User: The target is a hexapeptide-repeat transferase from Pragia fontium, possibly one domain of it, and the binder is a 66-residue minibinder.

Target sequence: MKIGYEDNNDIFVTISIYIMILIKVFRGYFIRFVRRANFSGVVLIGRRVSIIGRAKHLNVGHGTKIEQDCIVQTIANYGITLGSFCTIGQGTMIRPSSLYRGTQGEGFSMGNGSAIGVYSYIGCAGNIIIGNNVLAGPRLTLIAENHLFDSANIDIKDQGVSQQGIIIEDNVWIGANVTILDGVTVSRGAIIAAGAVVIRSVPPYAVVAGVPAVIKRVRE

Starting binder: MTKEEQVKEAFKEKLKANGGNASYDEEKAMFKQSVKENGLKIKNEKAYAKLFVEALREAYDDIKSQ

Modelled complex:
């Protein structure tokens, strides 16, 4: 079995990596069979991963890793679905709704071979759909809701929310520290430069950057 | 003017007629119509998308400069 980087200069480092992987595999099987999560094949679960809500609403394909300190809330109309060979980076929160009040959120799905960088936030009150082979850097922020503010006579928190959702299509590359807001579709093959705030949909193969993000060029 | 240039110009005029802004769905529809009106035949999906991205960037750059 290959371990990613193939750096085997120190046998104790190599052994410790294999032990870590085995522990993650055992956690995956524990959650699958004891918590009754809907996992397929081998699923790697890091230390201190919290599943808040019914584990049966968490669907995960073979070879997917949910790294340490992730928080996955499954209290969602569509549940949470990760494909095969995905990665959810350390410390990421998948959050359909506030746990204390409010309407149950929609949910989150991610296609095969996609990866979310460390310390990301997936605010999936509106449905968030990520396609296949999407690569996102650290600190991705997806916010699929927007507070209404049409009346100045009513506090913003009392005016409700819109939840149009977010769609990120296949083969999108997202740099570090990107924010994507409600109602946006990032079309297949697009690139979102690091630090961008995406408030409008991105056409296929476009390279966008800035705050707010604008089209800079088309990929060749 | 090439057909590609005619398509981009037609798209820009439609966007201006719509008030210089449009939703993404409207932009897609305007561009599709601009391609049809000018008889441009593009079967390659990537080439179509690239022309659309160029049309968007050029149209909004031109509108912003006014």
């Amino acid at each position: 079995m290959k371990i990613g980087y193939e750096d085997n200069n120190d046998i104790f480092v190599t052994i410790s990596i294999y032990i870590m992987i085995l522990i993650k595999v055992f956690r995956g099987y524990f959650i699958r069979f004891v918590r009754r999560a809907n996992f397929s094949g081998v699923v790697l679960i890091g230390r201190r991963v919290s599943i808040i809500g019914r584990a049966k609403h968490l669907n995960v394909g073979h070879g997917t890793k949910i790294e340490q300190d992730c928080i996955v809330q499954t209290i969602a109309n569509y549940g949470i679905t990760l494909g095969s060979f995905c990665t959810i980076g350390q410390g990421t929160m998948i959050r359909p709704s506030s746990l204390y009040r409010g309407t149950q959120g929609e949910g989150f799905s991610m296609g095969n071979g996609s990866a979310i960088g460390v310390y990301s936030y997936i605010g999936c009150a509106g449905n968030i759909i990520i396609g296949n082979n999407v690569l996102a850097g650290p600190r991705l922020t997806l916010i699929a809701e927007n507070h209404l503010f049409d009346s100045a006579n009513i506090d913003i928190k009392d005016q409700g929310v819109s939840q149009q959702g977010i769609i990120i299509e296949d083969n999108v590359w997202i740099g570090a520290n990107v924010t994507i807001l409600d109602g946006v579709t990032v079309s297949r093959g697009a690139i979102i430069a690091a630090g961008a705030v995406v408030i409008r949909s991105v056409p296929p193969y476009a390279v966008v950057a800035g705050v707010p993000a604008v089209i800079k060029r088309v990929r060749e | 003017m090439t057909k590609e240039e005619q398509v981009k110009e037609a798209f820009k005029e439609k966007l201006k007629a719509n008030g210089g802004n449009a939703s993404y769905d409207e932009e897609k529809a305007m561009f599709k119509q601009s391609v049809k009106e000018n008889g441009l035949k593009i079967k390659n999906e990537k080439a179509y998308a690239k022309l659309f991205v160029e049309a968007l960037r050029e149209a909004y750059d031109d509108i912003k400069s006014q």

Where is the site?

Reply: On loops and a strand near the target's C-terminus. Binder helix 3 lies across target P203, P204, Y205, I215 and V218. From helix 2, binder Y24 hydrogen-bonds to target S187, and E27 pairs with target R200. All structures and binding effects here are computed, not measured.

User: Call the best design so far the parent. Does E27→W + E54→A enhance affinity over the starting parent?

Reply: No, predicted affinity is greatly diminished, and the mutant cannot be placed reliably. Tryptophan cannot replace E27's salt bridge to target R200, whereas E54 only grazes target V218. The lost bridge is a plausible cause, but neither mutation is isolated.

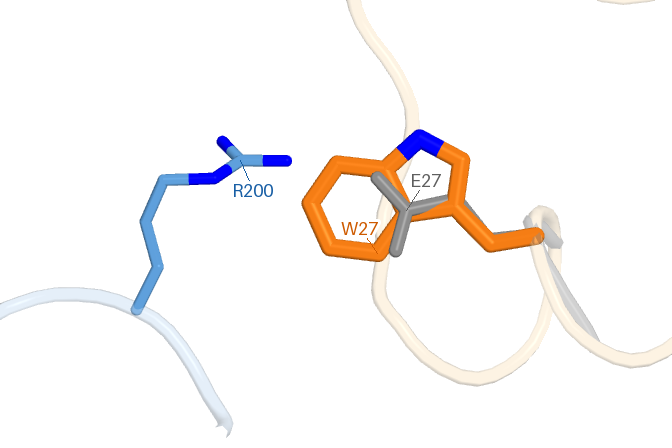
E27→W near target R200, overlaid on the parent's pose, with the old side chain gray, the new one orange and target residues blue. These views use one predicted model apiece and draw its polar contacts as dashes; a bond that most other predictions lack is treated as absent in the text.

User: Does Y60→R gain or lose affinity?

Reply: It loses predicted affinity, and its placement is uncertain. Y60 only brushes target R200. Arginine there may repel that positive charge, at least in this parent.

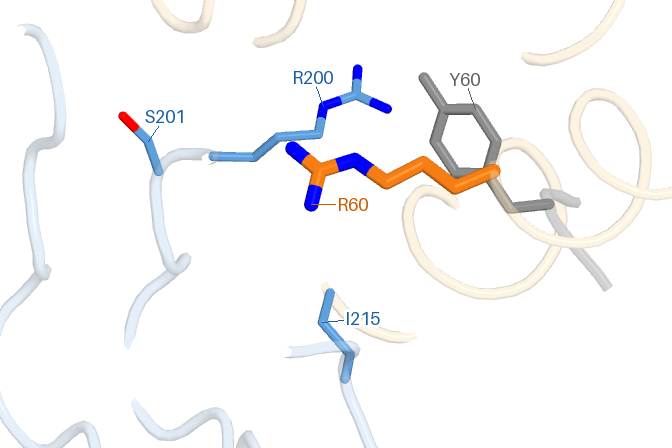
Y60→R with target R200, S201 and I215.

User: Does R57→M bind less or more avidly?

Reply: More avidly, by prediction, so it becomes the parent. R57 rests against target I215; methionine keeps that contact and adds target K216 and R217. A flexible, uncharged chain probably suits a hydrophobic residue with basic neighbors.

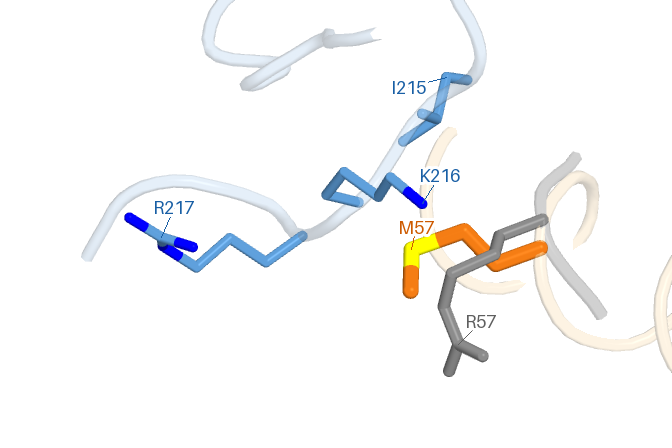
R57→M with target I215, K216 and R217.

User: How does V53→S + Y60→R affect the favorability of binding?

Reply: Predicted favorability goes up, and both mutations are kept. Serine gives up valine's contacts with target A206 and I215, retains P203 and V218, and hydrogen-bonds to the P204 backbone. R60 lies against target R200, despite their matching charges, and hydrogen-bonds to the target's S201 backbone.

Elsewhere, binder Y24 engages target T185 and S187, and F52 reaches target P204, while binder A22, L56 and M57 lose touch with target R200, I215 and K216, respectively. Since Y60→R alone fares worse in the starting design, its value may depend on S53 or M57.

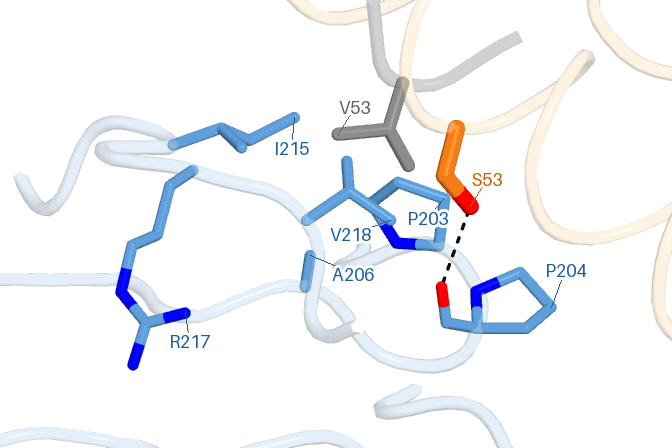
V53→S with target P203, P204, A206, I215, R217 and V218.

User: Does Y24→Q make a better binder?

Reply: No, a much worse one in the prediction, with no dependable binding mode. Tyrosine lies against target T185, S201 and P203 while hydrogen-bonding to S187. Glutamine can form hydrogen bonds, but probably lacks the necessary reach and flat surface.

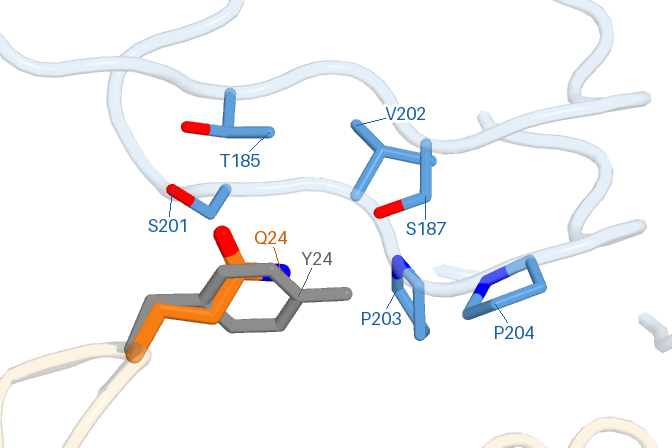
Y24→Q overlaid on the parent's pose, with target T185, S187 and S201 through P204.

User: Which way does binding move with E27→K?

Reply: Sharply downward in the model, which finds no convincing arrangement. Lysine replaces the acidic partner of target R200 with a positive charge. Together with the tryptophan mutant, this suggests R200 wants an acid nearby.

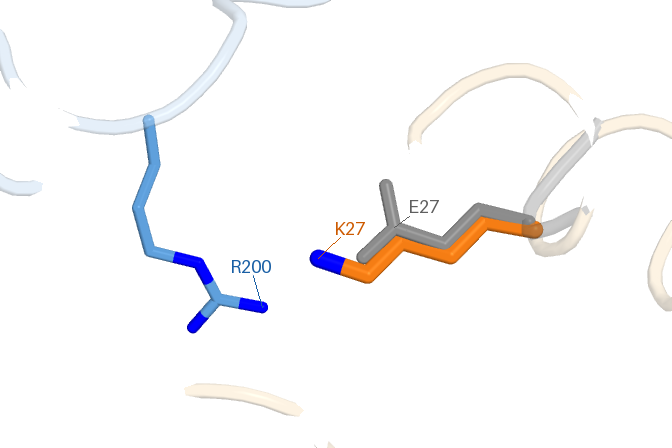
E27→K overlaid on the parent's pose, with target R200.

User: Does S53→K + R60→W enhance affinity?

Reply: No, computed affinity is greatly diminished and the docking is unresolved. The parent's side chains hydrogen-bond to the target backbone at P204 and S201. Larger or differently shaped replacements may disrupt either fit.

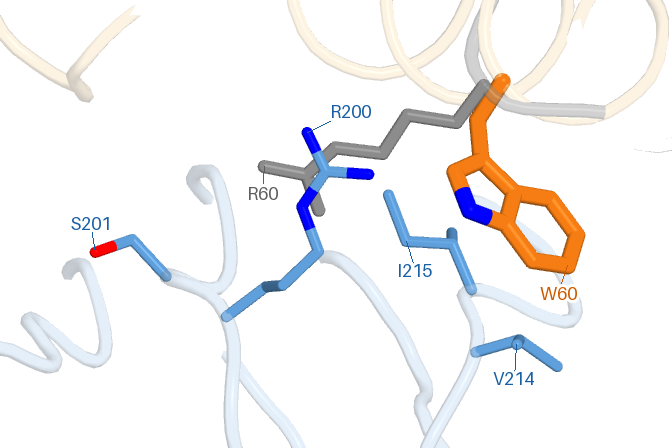
R60→W overlaid on the parent's pose, with target R200, S201, V214 and I215.

User: Does K50→I + K64→D gain or lose affinity?

Reply: It gains predicted affinity and becomes the parent. K50 contacts target Y205 and V218 and hydrogen-bonds to the E220 backbone; isoleucine only skims that area. Position 64 goes from grazing target V214 to forming a salt bridge with R200, while binder E27 loses its own. The new bridge may offset the crowding of positive charge around binder R60, though the two mutations cannot be credited separately.

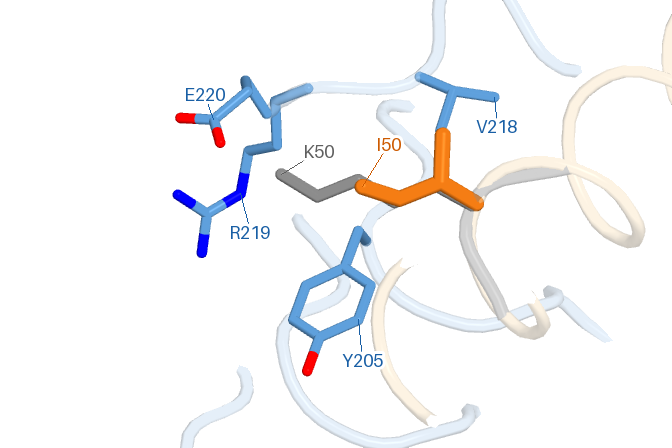
K50→I with target Y205, V218, R219 and E220.

User: Does I50→F + R60→A bind less or more avidly?

Reply: Far less avidly, the model predicts, without settling on a placement. Alanine cannot supply R60's contact with target R200 or its bond to S201. Phenylalanine also adds bulk where isoleucine sits lightly near target Y205 and V218. Either could be responsible.

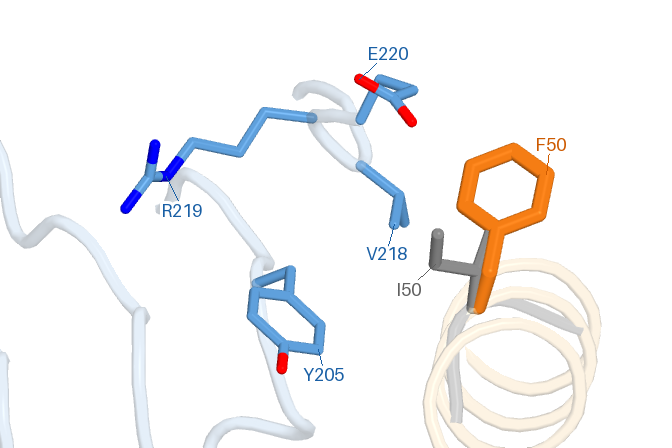
I50→F overlaid on the parent's pose, with target Y205, V218, R219 and E220.

User: How does A49→G + S53→R affect the favorability of binding?

Reply: Computed favorability goes down steeply, and the binder docks differently. A49 nestles against target P204 and Y205, whereas glycine makes no lasting contact. R53 leaves serine's spot at target P203 and P204 for target Y78, T81, S109 and N127. As with lysine, a long side chain may not fit at 53, although glycine could also weaken the helix.

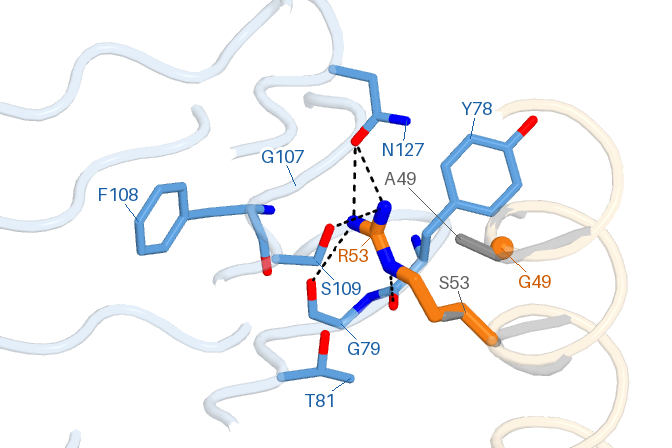
S53→R + A49→G, with the parent overlaid on the mutant's pose, near target Y78, T81, S109 and N127.

User: Does E45→D + K46→F make a better binder?

Reply: No, a far worse one by prediction, with no trustworthy pose. E45 forms a salt bridge with target R188, which the shorter aspartate may miss. K46 lies along target Y205 and hydrogen-bonds to the E220 backbone, a bond phenylalanine's side chain cannot make.

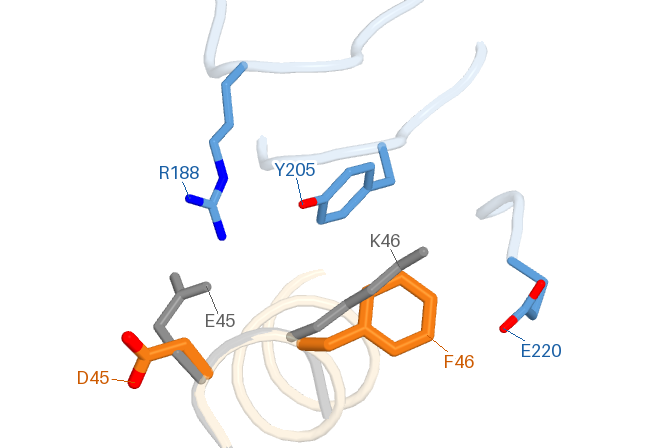
K46→F + E45→D overlaid on the parent's pose, with target R188, Y205 and E220.

User: Which way does binding move with N18→R + E54→K?

Reply: Upward: predicted binding improves, and both carry forward. Position 18, in helix 1, has no persistent target contact either way. K54 keeps glutamate's contact with target V218 and adds a salt bridge to E220. That charge match is the likelier explanation, though it is not isolated.

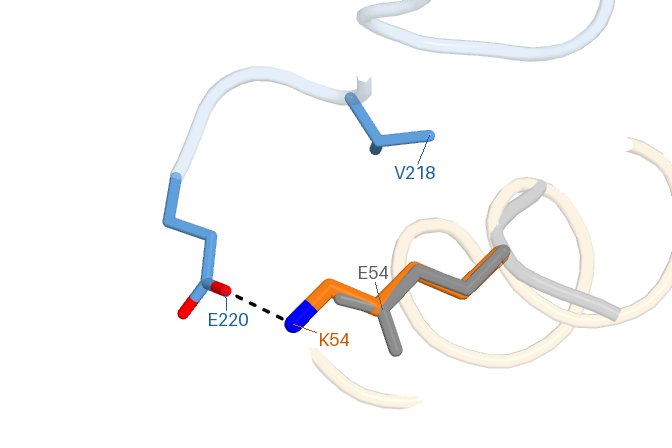
E54→K with target V218 and E220.

User: Does Y24→F enhance affinity?

Reply: No, predicted affinity is greatly diminished. The binder shifts, putting F24 by target N38, S40, N59, V60 and T81. Only the hydroxyl is removed, so its bond to target S187 appears important. Given the glutamine result, the site seems to need both ring and hydroxyl.

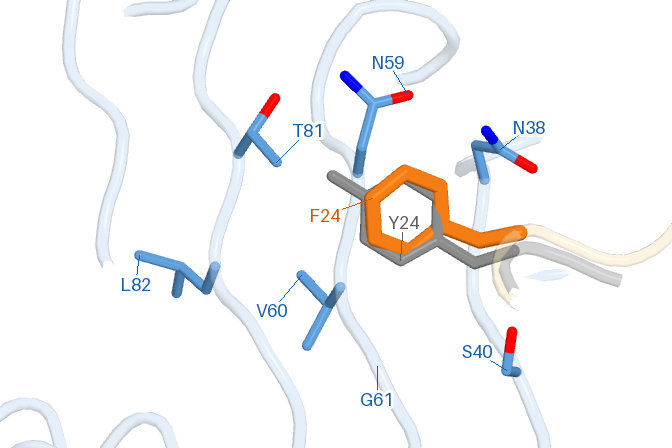
Y24→F, with the parent overlaid on the mutant's pose, near target N38, S40, N59, V60 and T81.

User: Does A49→I + R60→S gain or lose affinity?

Reply: It loses a great deal of predicted affinity and adopts another pose. I49 grazes target S109 and I129, and S60 hydrogen-bonds to target K56. Isoleucine may crowd alanine's place against target P204 and Y205, or serine may be too short to reach target S201.

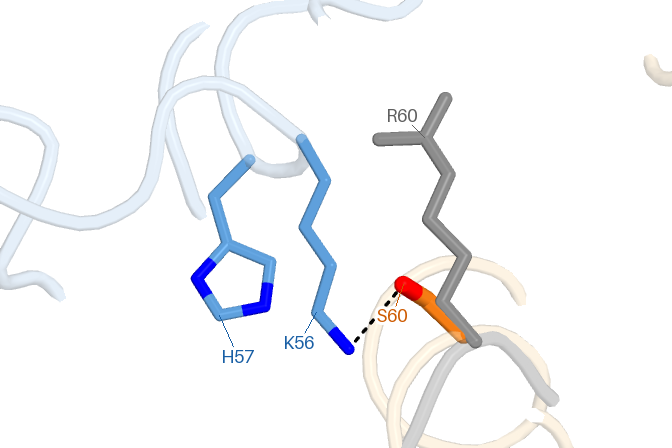
R60→S, with the parent overlaid on the mutant's pose, near target K56 and H57.

User: Does R60→E bind less or more avidly?

Reply: Far less avidly in the prediction, even though glutamate forms a salt bridge with target R200. Arginine's hydrogen bond to the target's S201 backbone disappears. With binder D64 already available to R200, that bond may be worth more than another acid.

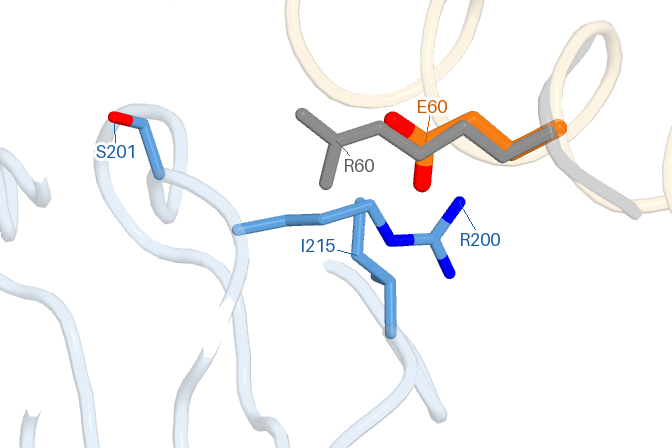
R60→E with target R200, S201 and I215.

User: Which design is best overall?

Reply: The one carrying N18→R + K50→I + V53→S + E54→K + R57→M + Y60→R + K64→D. It is predicted to bind far better than the start, with a confidently modelled interface.

Final binder: MTKEEQVKEAFKEKLKARGGNASYDEEKAMFKQSVKENGLKIKNEKAYAILFSKALMEARDDIDSQ

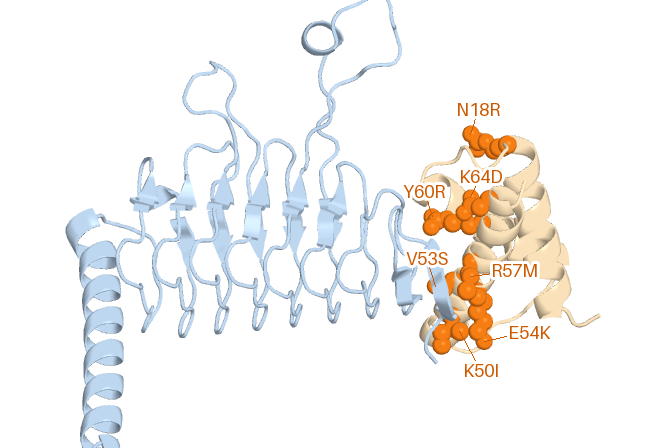
The final complex, with the target pale blue, the binder pale orange and side chains that differ from the start as orange spheres.

User: What does this target want from a binder?

Reply: The predictions favor tyrosine at 24, covering target P203 and bonding to S187. Along helix 3, they favor small A49 and S53 against the target's P203 to Y205 loop, supported by binder K46, F52 and L56, with uncharged M57 over target I215 and R217.

They also favor lysine at 54 facing target E220, and an acid for target R200, supplied first by E27 and later by D64. In this setting, 60 prefers arginine, which reaches the target's S201 backbone.

They disfavor glutamine or phenylalanine at 24, lysine at 27 and glutamate at 60. Bulky residues at 49 or 53 also look risky, although that evidence comes only from paired mutations.